A phenylalanine on one helix of the target, a short chain oxidoreductase from Eurotiomycetes, is the landmark of this site: the starting minibinder surrounds it with side chains from a strand and two helices. That strand also pairs with a target strand, while the binder's first helix lies against a separate hydrophobic patch.

Target sequence: MTETFHTNVTGTHNVTRAFLPLLREGRGKLVVNISTTLGSMTLAPVYRGSPTPAYKITKAALNMLTVQYAQDYASEGFAFLAVSPGWLQTDLGGSRADLPPATGAKAVLDIVQKATPSQNGKALNIHVPGWEENEGLNRYDGKEVPW

Starting binder: MSEKRKKRFKDALKFIKALLKLIAENRDEPKSRLGSAVLINFADEDLDERDKAALAYLFLKELYGIYDNKELEKKLDKEMEKNFGITEEIFKKQ

Predicted structure:
Amino acid sequence: MTETFHTNVTGTHNVTRAFLPLLREGRGKLVVNISTTLGSMTLAPVYRGSPTPAYKITKAALNMLTVQYAQDYASEGFAFLAVSPGWLQTDLGGSRADLPPATGAKAVLDIVQKATPSQNGKALNIHVPGWEENEGLNRYDGKEVPW
Amino acid sequence: MSEKRKKRFKDALKFIKALLKLIAENRDEPKSRLGSAVLINFADEDLDERDKAALAYLFLKELYGIYDNKELEKKLDKEMEKNFGITEEIFKKQ
């Protein structure tokens, strides 16, 4: 747990902090933290079949980090989002994962391009047409992920 | 140790490349938000702080190139070396 927390949370914090001066000089001012629905306490009962508690706890902490940055930098016009990119068919995700990587990338890009100030500090799931009504981890409905 | 980390880094890079391809193909869309300041963090337990910084560098360097933002590109190079000791040599390894 300690190593996982350090790499996911502290590492993300240090990178974000280092990039803030550069981001201030731009107009978009958007930060996307790649997260997962597995970090939702509200959805934890739905995800009992995925026994990865250290991963889940770390992603819940990442979601709180996203909220803290969102609160601290909202007055500068920043938006900080936690985005779940789906279960992708990558070297680690395997061929049985739900989505081709390009499908996940397109869905994340759609969130990035359509992001509004009202979404600052929120967790979002991607939207994949045809996957809106699936159960559990295989649902990609484009909705806000509850805490 | 290094094998799972290598796979995770490759996976993140493939995702970044897919994003950048889509951005380049649609650069005439409302691109002002994308062309100036978007950070994508891969908060993955197998990627250390340097890996995360390197992925952010790879993404932003290409993004600023797509939108011809040479001023921010130069500042990015300086911040990467200052904060992480990472230089443009990382692009030669890909």

All structures and outcomes here are computed predictions, with no binding measured. The phenylalanine is target Phe19. Swaps always refer to the binder, and each candidate is compared with the template, the best design so far.

## Candidate 1: the strand

Ala37Arg with Leu39Met has a neutral predicted effect. Arg37 lies along the target's Gly26 to Gly28 loop but gives up Leu23 and a backbone hydrogen bond to Lys29. Met39 keeps its strand pairing and still covers target Phe19. The template stays.

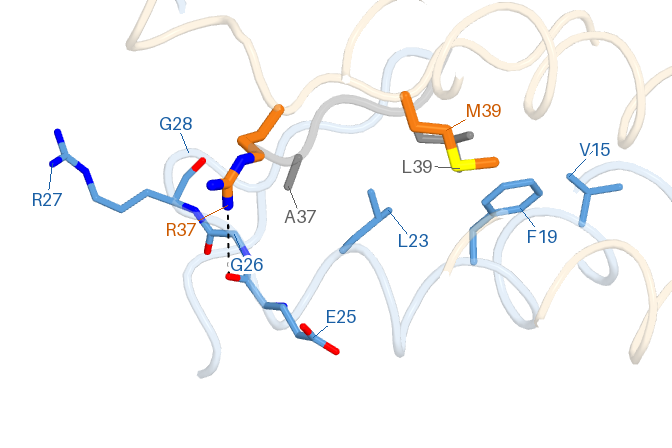
Leu39Met and Ala37Arg, with old side chains in gray, new ones in orange and target residues, including Phe19, Leu23 and Arg27, in blue. Only one of the repeated predictions is pictured each time, with dashes for its possible hydrogen bonds; the description keeps to bonds found in a majority of the models.

## Candidate 2: two helices and a loop

The predicted effect of Ala18Val, Asp44Ala and Leu76Phe is negative. Val18 settles against target Ala102 and Ala105, and Phe76 meets target Phe19 and Leu22 as leucine did. Position 44 loses its backbone hydrogen bond to target Asn8. That loss or the added bulk could be responsible.

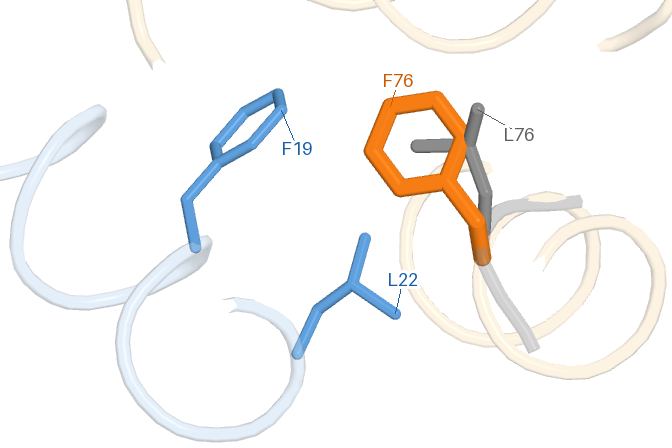
Leu76Phe beside target Phe19 and Leu22.

## Candidate 3: helix 4

Leu72Phe and Glu79Leu have a positive predicted effect. Both old side chains only grazed the target. Now Phe72 rests on target Leu22, Glu25 and Gly26, and Leu79 on target Phe19 and Leu22. Fuller burial of this greasy patch probably explains the gain, though neither swap is isolated. Both enter the template.

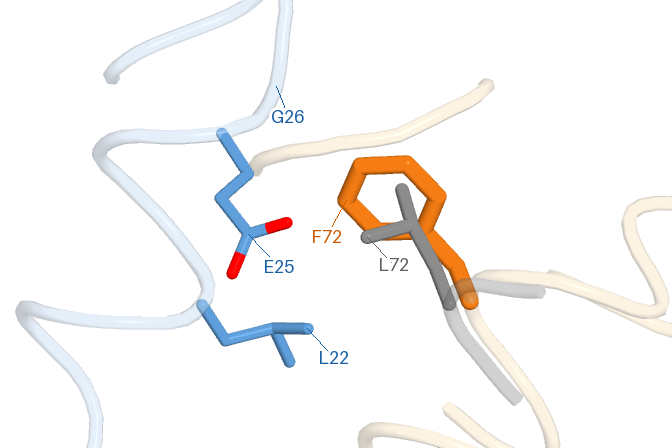
Leu72Phe with target Leu22, Glu25 and Gly26.

## Candidate 4: positions 31 and 44

For Lys31Val plus Asp44Asn, the predicted effect is neutral, so neither is kept. Position 31 trades a backbone hydrogen bond to target Arg27 for contact with Gln113. Asn44 preserves the backbone bond to target Asn8, suggesting that the charge is dispensable.

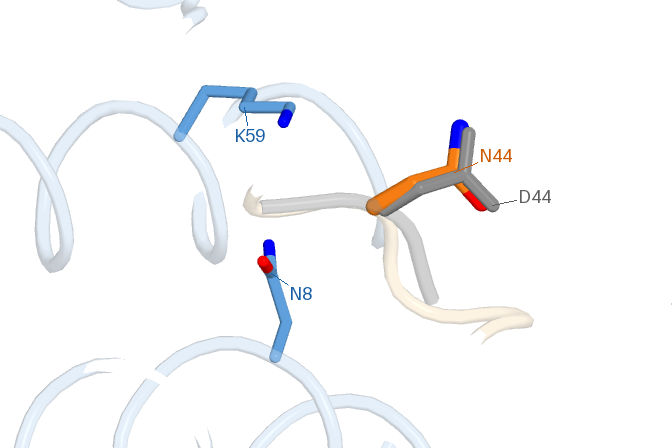
Asp44Asn near target Asn8 and Lys59.

## Candidate 5: three polar positions

Asp11Phe, Arg33Asn and Asn41Val produce no net predicted effect. Phe11 exchanges hydrogen bonds around target Thr90 for packing against Leu88 and Pro101, and Asn33 drops arginine's bonds to the target backbone. Val41 keeps the strand paired but cannot hydrogen bond to target Thr16 and Asn33. New packing may offset the polar losses. The template is unchanged.

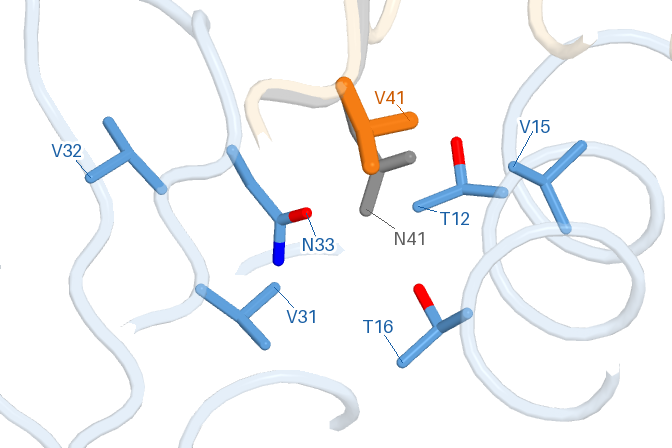
Asn41Val among target Thr12, Thr16 and Asn33.

## Candidate 6: helix 2 and the strand

With Glu29Lys, Pro30Tyr and Asn41Ile, the predicted effect is positive. Positions 29 and 30 previously had no stable partner. Now the Lys29 backbone hydrogen bonds to target Gln113, and Tyr30 lies on target Leu109 and Gln113.

Ile41 replaces asparagine's side-chain hydrogen bonds with packing against target Thr12, Val15 and Thr16, whose methyl groups plausibly suit a nonpolar neighbour. The credit belongs to the set, and all three swaps carry forward.

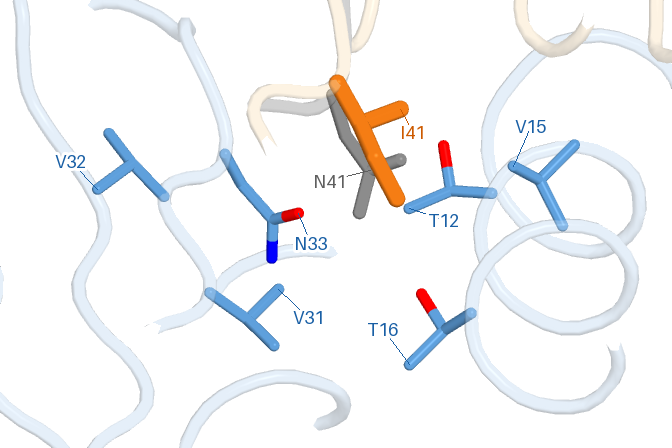
Asn41Ile among target Thr12, Val15 and Thr16.

## Candidate 7: two leucines

Leu34Glu and Leu79Gln give a negative predicted effect. Position 34 lets go of target Val112, and position 79 leaves target Phe19, merely brushing Ala18. Both swaps put polar groups where leucine covered a hydrophobic surface, which is the likely cost.

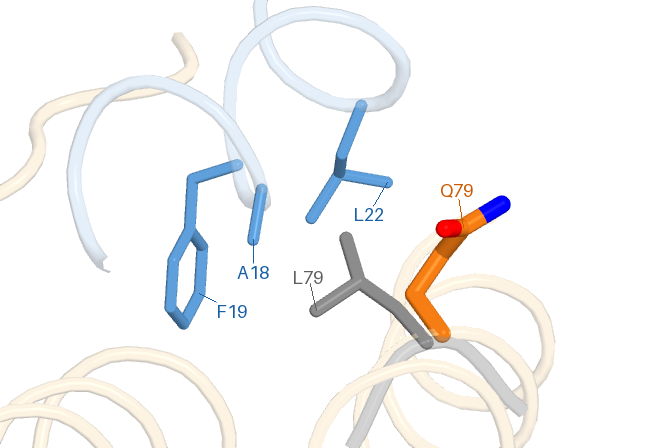
Leu79Gln beside target Ala18, Phe19 and Leu22.

## Candidate 8: loops flanking the strand

The predicted effect of Ser36Asp with Ala43Gly is neutral. Asp36 adds a hydrogen bond to the backbone of target Gly28. Gly43 retains backbone bonds to target Ile34 and Lys59 but loses Asn8 and Leu62. Neither swap is adopted.

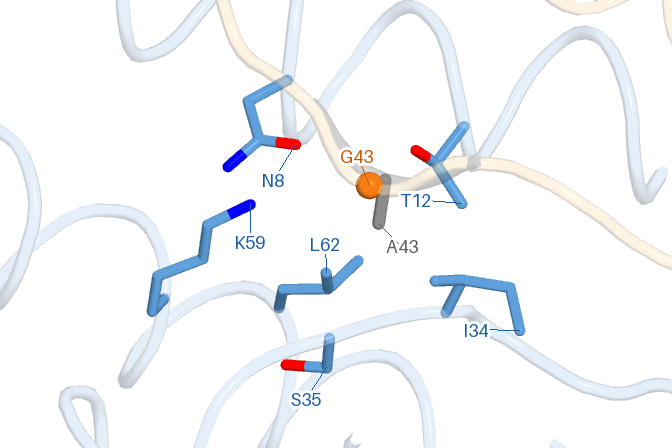
Ala43Gly with target Asn8, Ile34, Lys59 and Leu62.

## Candidate 9: helix 1 and position 37

Lys4Leu, Lys7Ile and Ala37Pro come out neutral in predicted effect, leaving the template as is. Leu4 and Ile7 add contact around target Asp91 and Leu92. Pro37 reaches target Leu22 but loses the backbone bond to Lys29, and binder Phe72 slips off target Leu22 and Gly26. These changes may cancel.

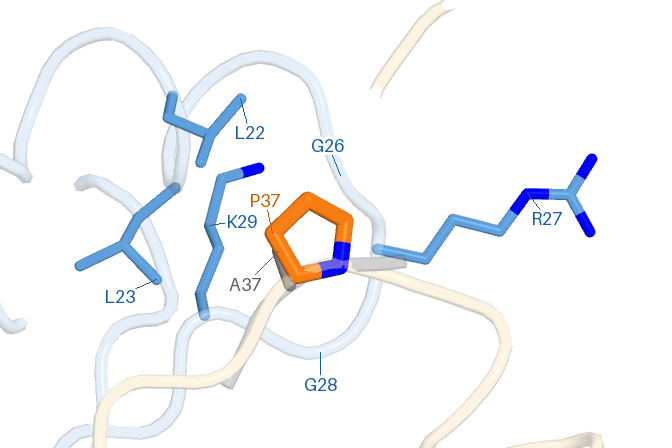
Ala37Pro near target Leu22, Leu23 and Lys29.

## Candidate 10: positions 19 and 36

Combining Leu19Met and Ser36Asp has no appreciable predicted effect. Methionine covers target Ala105 and Leu109 as leucine did. Asp36 again bonds to target Gly28, while binder Ala37 loses its bond to target Lys29. The template holds.

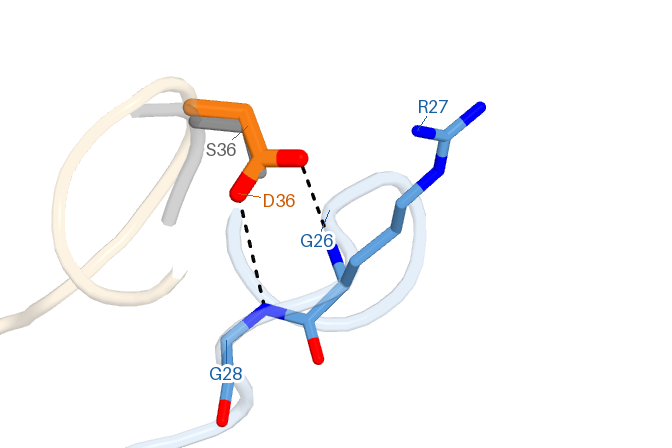
Ser36Asp beside target Gly26, Arg27 and Gly28.

## Candidate 11: around the target's loops

For Lys14Asn, Ser36Asp and Phe72Tyr, the predicted effect is neutral. Position 14 loses its salt bridge to target Asp91, Asp36 forms one with target Arg27, and Tyr72 adds hydrogen bonds to the backbone of target Glu25 and Gly26. Such polar contacts compete with water, which may limit their value. Nothing carries forward.

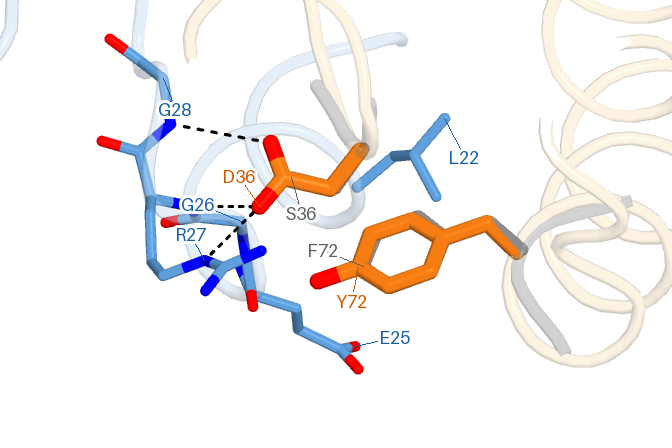
Phe72Tyr and Ser36Asp with target Leu22, Glu25, Gly26 and Arg27.

## Candidate 12: helices 1 and 4

Lys4Trp, Ile23Val and Phe84Met together have a negative predicted effect. Trp4 gains contact with target Leu92, and Val23 still touches target Leu109. Met84 keeps target Ala18 but no longer reaches Val15, making the lost ring a reasonable but unproven suspect.

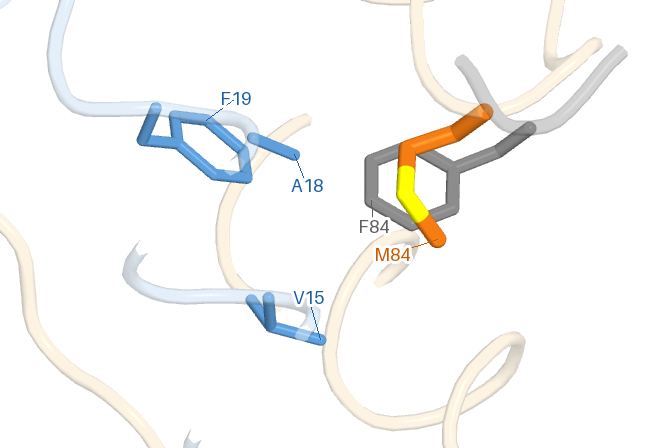
Phe84Met near target Val15, Ala18 and Phe19.

## Candidate 13: positions 19, 40 and 80

The predicted effect of Leu19Ala, Ile40Arg and Met80Leu is negative. Ala19 scarcely reaches target Ala105 and Leu109, while Leu80 stays on target Phe19. Arg40 leaves target Ile34 to hydrogen bond with Thr16 and Asn33, and binder Ile41 loses target Thr12 and Val15. The new bonds apparently do not repay the lost packing.

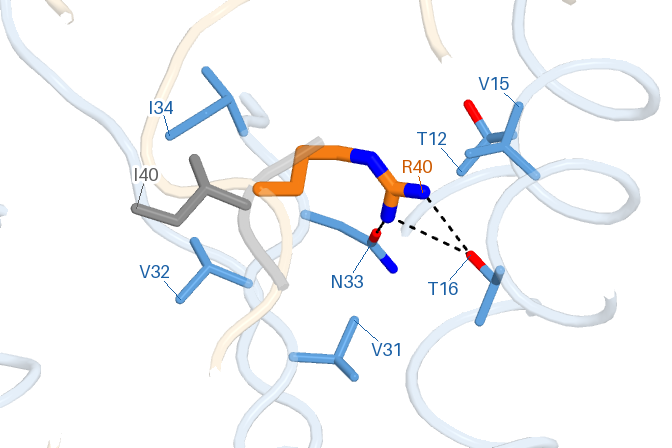
Ile40Arg with target Thr16, Asn33 and Ile34.

## Candidate 14: positions 34, 40 and 53

Leu34Phe, Ile40Lys and Ala53Met have a strongly negative predicted effect. Phe34 adds target Leu109 and Met53 meets target Val15, but Lys40 abandons target Ile34. A charge in these nonpolar surroundings is a plausible cause, as with arginine, although crowding from the two larger side chains could contribute.

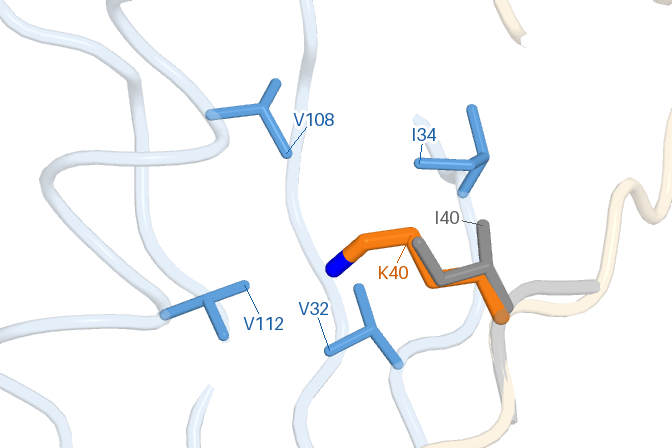
Ile40Lys among target Val32, Ile34, Val108 and Val112.

## Candidate 15: positions 22, 37 and 62

With Leu22Ile, Ala37Gly and Glu62Leu, the predicted effect is neutral and the template stands. Ile22 keeps target Ala105, Lys106 and Leu109, and position 62 remains off the interface. Gly37 loses most of alanine's contacts, perhaps offset by binder Ser36 engaging target Gly26 and Gly28.

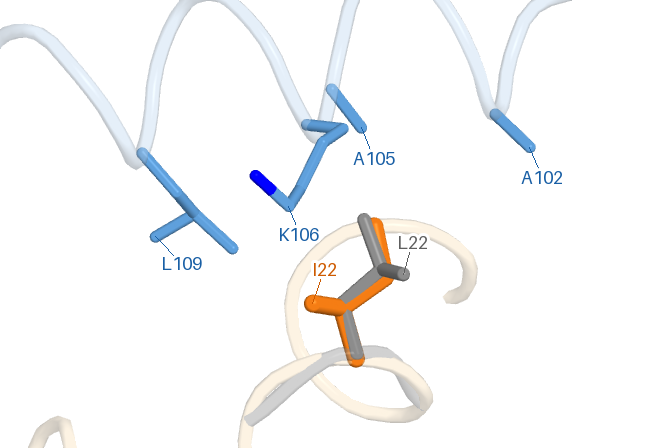
Leu22Ile against target Ala105, Lys106 and Leu109.

## Candidate 16: positions 18, 39 and 49

Ala18Phe, Leu39Tyr and Glu49Asn yield a negative predicted effect. Phe18 gains packing with target Pro101 and Ala102. However, Tyr39 loses target Phe19, Leu23 and Val31, along with backbone pairing to Leu30 and Val32, suggesting that its ring does not fit the pocket. Position 49 also loses its hydrogen bond to target Asn14.

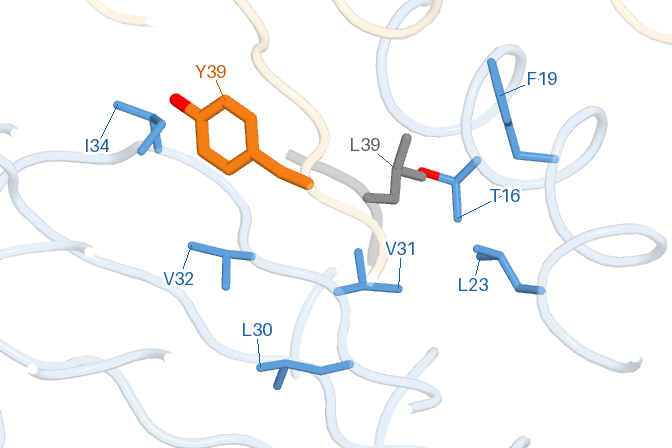
Leu39Tyr with target Phe19, Leu23, Val31 and Val32.

## Candidate 17: helix 1 and the strand's ends

Leu19Met, Ala37Pro and Ala43Ser make no real predicted difference and are not kept. Met19 retains leucine's contacts, and Pro37 again trades the bond to target Lys29 for contact with Leu22. Ser43, still small, holds target Ile34, Lys59 and Leu62, though not Asn8.

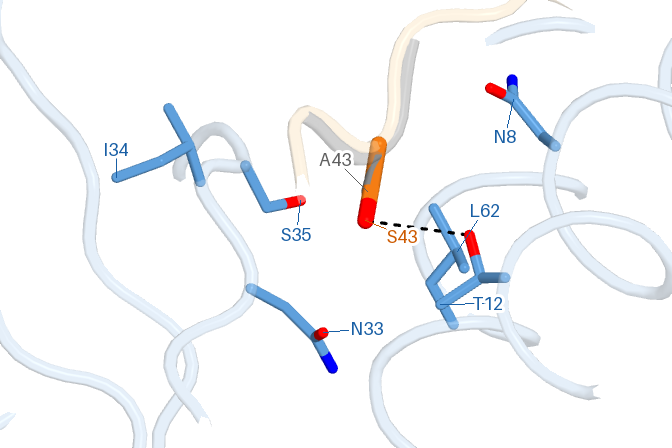
Ala43Ser near target Asn8, Ile34 and Leu62.

## Candidate 18: helix 1

The predicted effect of Ala18Gln and Ile23Val is neutral, so the template remains. Gln18 leans on target Ala102, which alanine only skimmed, and Val23 keeps target Leu109. This hints that Ile23Val was not the main problem in candidate 12.

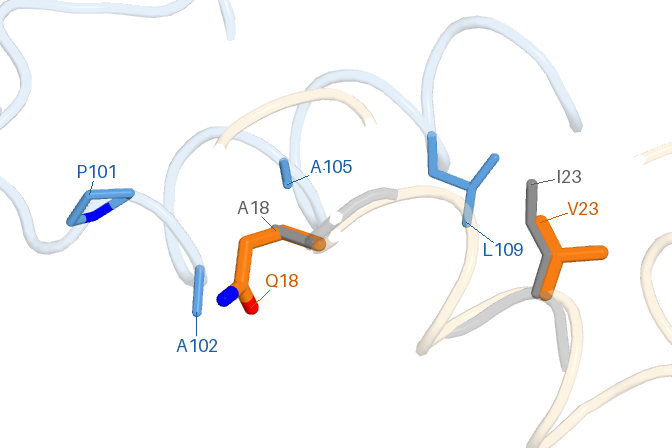
Ala18Gln and Ile23Val with target Pro101, Ala102, Ala105 and Leu109.

## What this target wants

The best design overall is candidate 6, which carries Glu29Lys, Pro30Tyr, Asn41Ile, Leu72Phe and Glu79Leu. Its predicted effect relative to the start is positive, and its interface is modelled with confidence.

Final binder: MSEKRKKRFKDALKFIKALLKLIAENRDKYKSRLGSAVLIIFADEDLDERDKAALAYLFLKELYGIYDNKEFEKKLDKLMEKNFGITEEIFKKQ

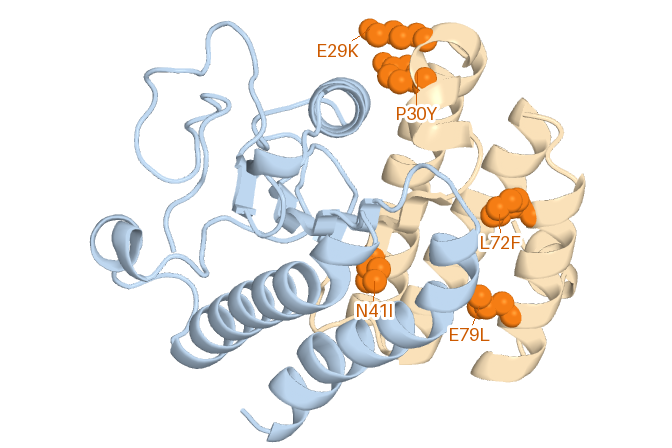
The final complex, with the target in pale blue, the binder in pale orange and side chains that differ from the start as orange spheres.

The predictions favor a hydrophobic binder strand paired with target Leu30 to Ile34, with aliphatic side chains such as Leu39, Ile40 and Ile41. They also favor broad nonpolar cover of target Val15, Phe19 and Leu22, supplied by binder Phe72, Leu76, Leu79, Met80 and Phe84. On the other side, binder Phe15, Leu19, Leu22, Tyr30 and Leu34 cover the target helix from Gly104 to Gln113. Similar hydrophobic residues are tolerated at binder positions 19, 22 and 23, and positions 37 and 43 accept several alternatives.

The swaps to avoid, inferred from combinations, are charges at binder positions 34 and 40, polar residues at 79, tyrosine at 39, and smaller side chains at 19 or 84. Extra hydrogen bonds to the target's Gly26 to Gly28 loop bring no net predicted gain. What the predictions reward is wider hydrophobic packing around an intact strand pairing.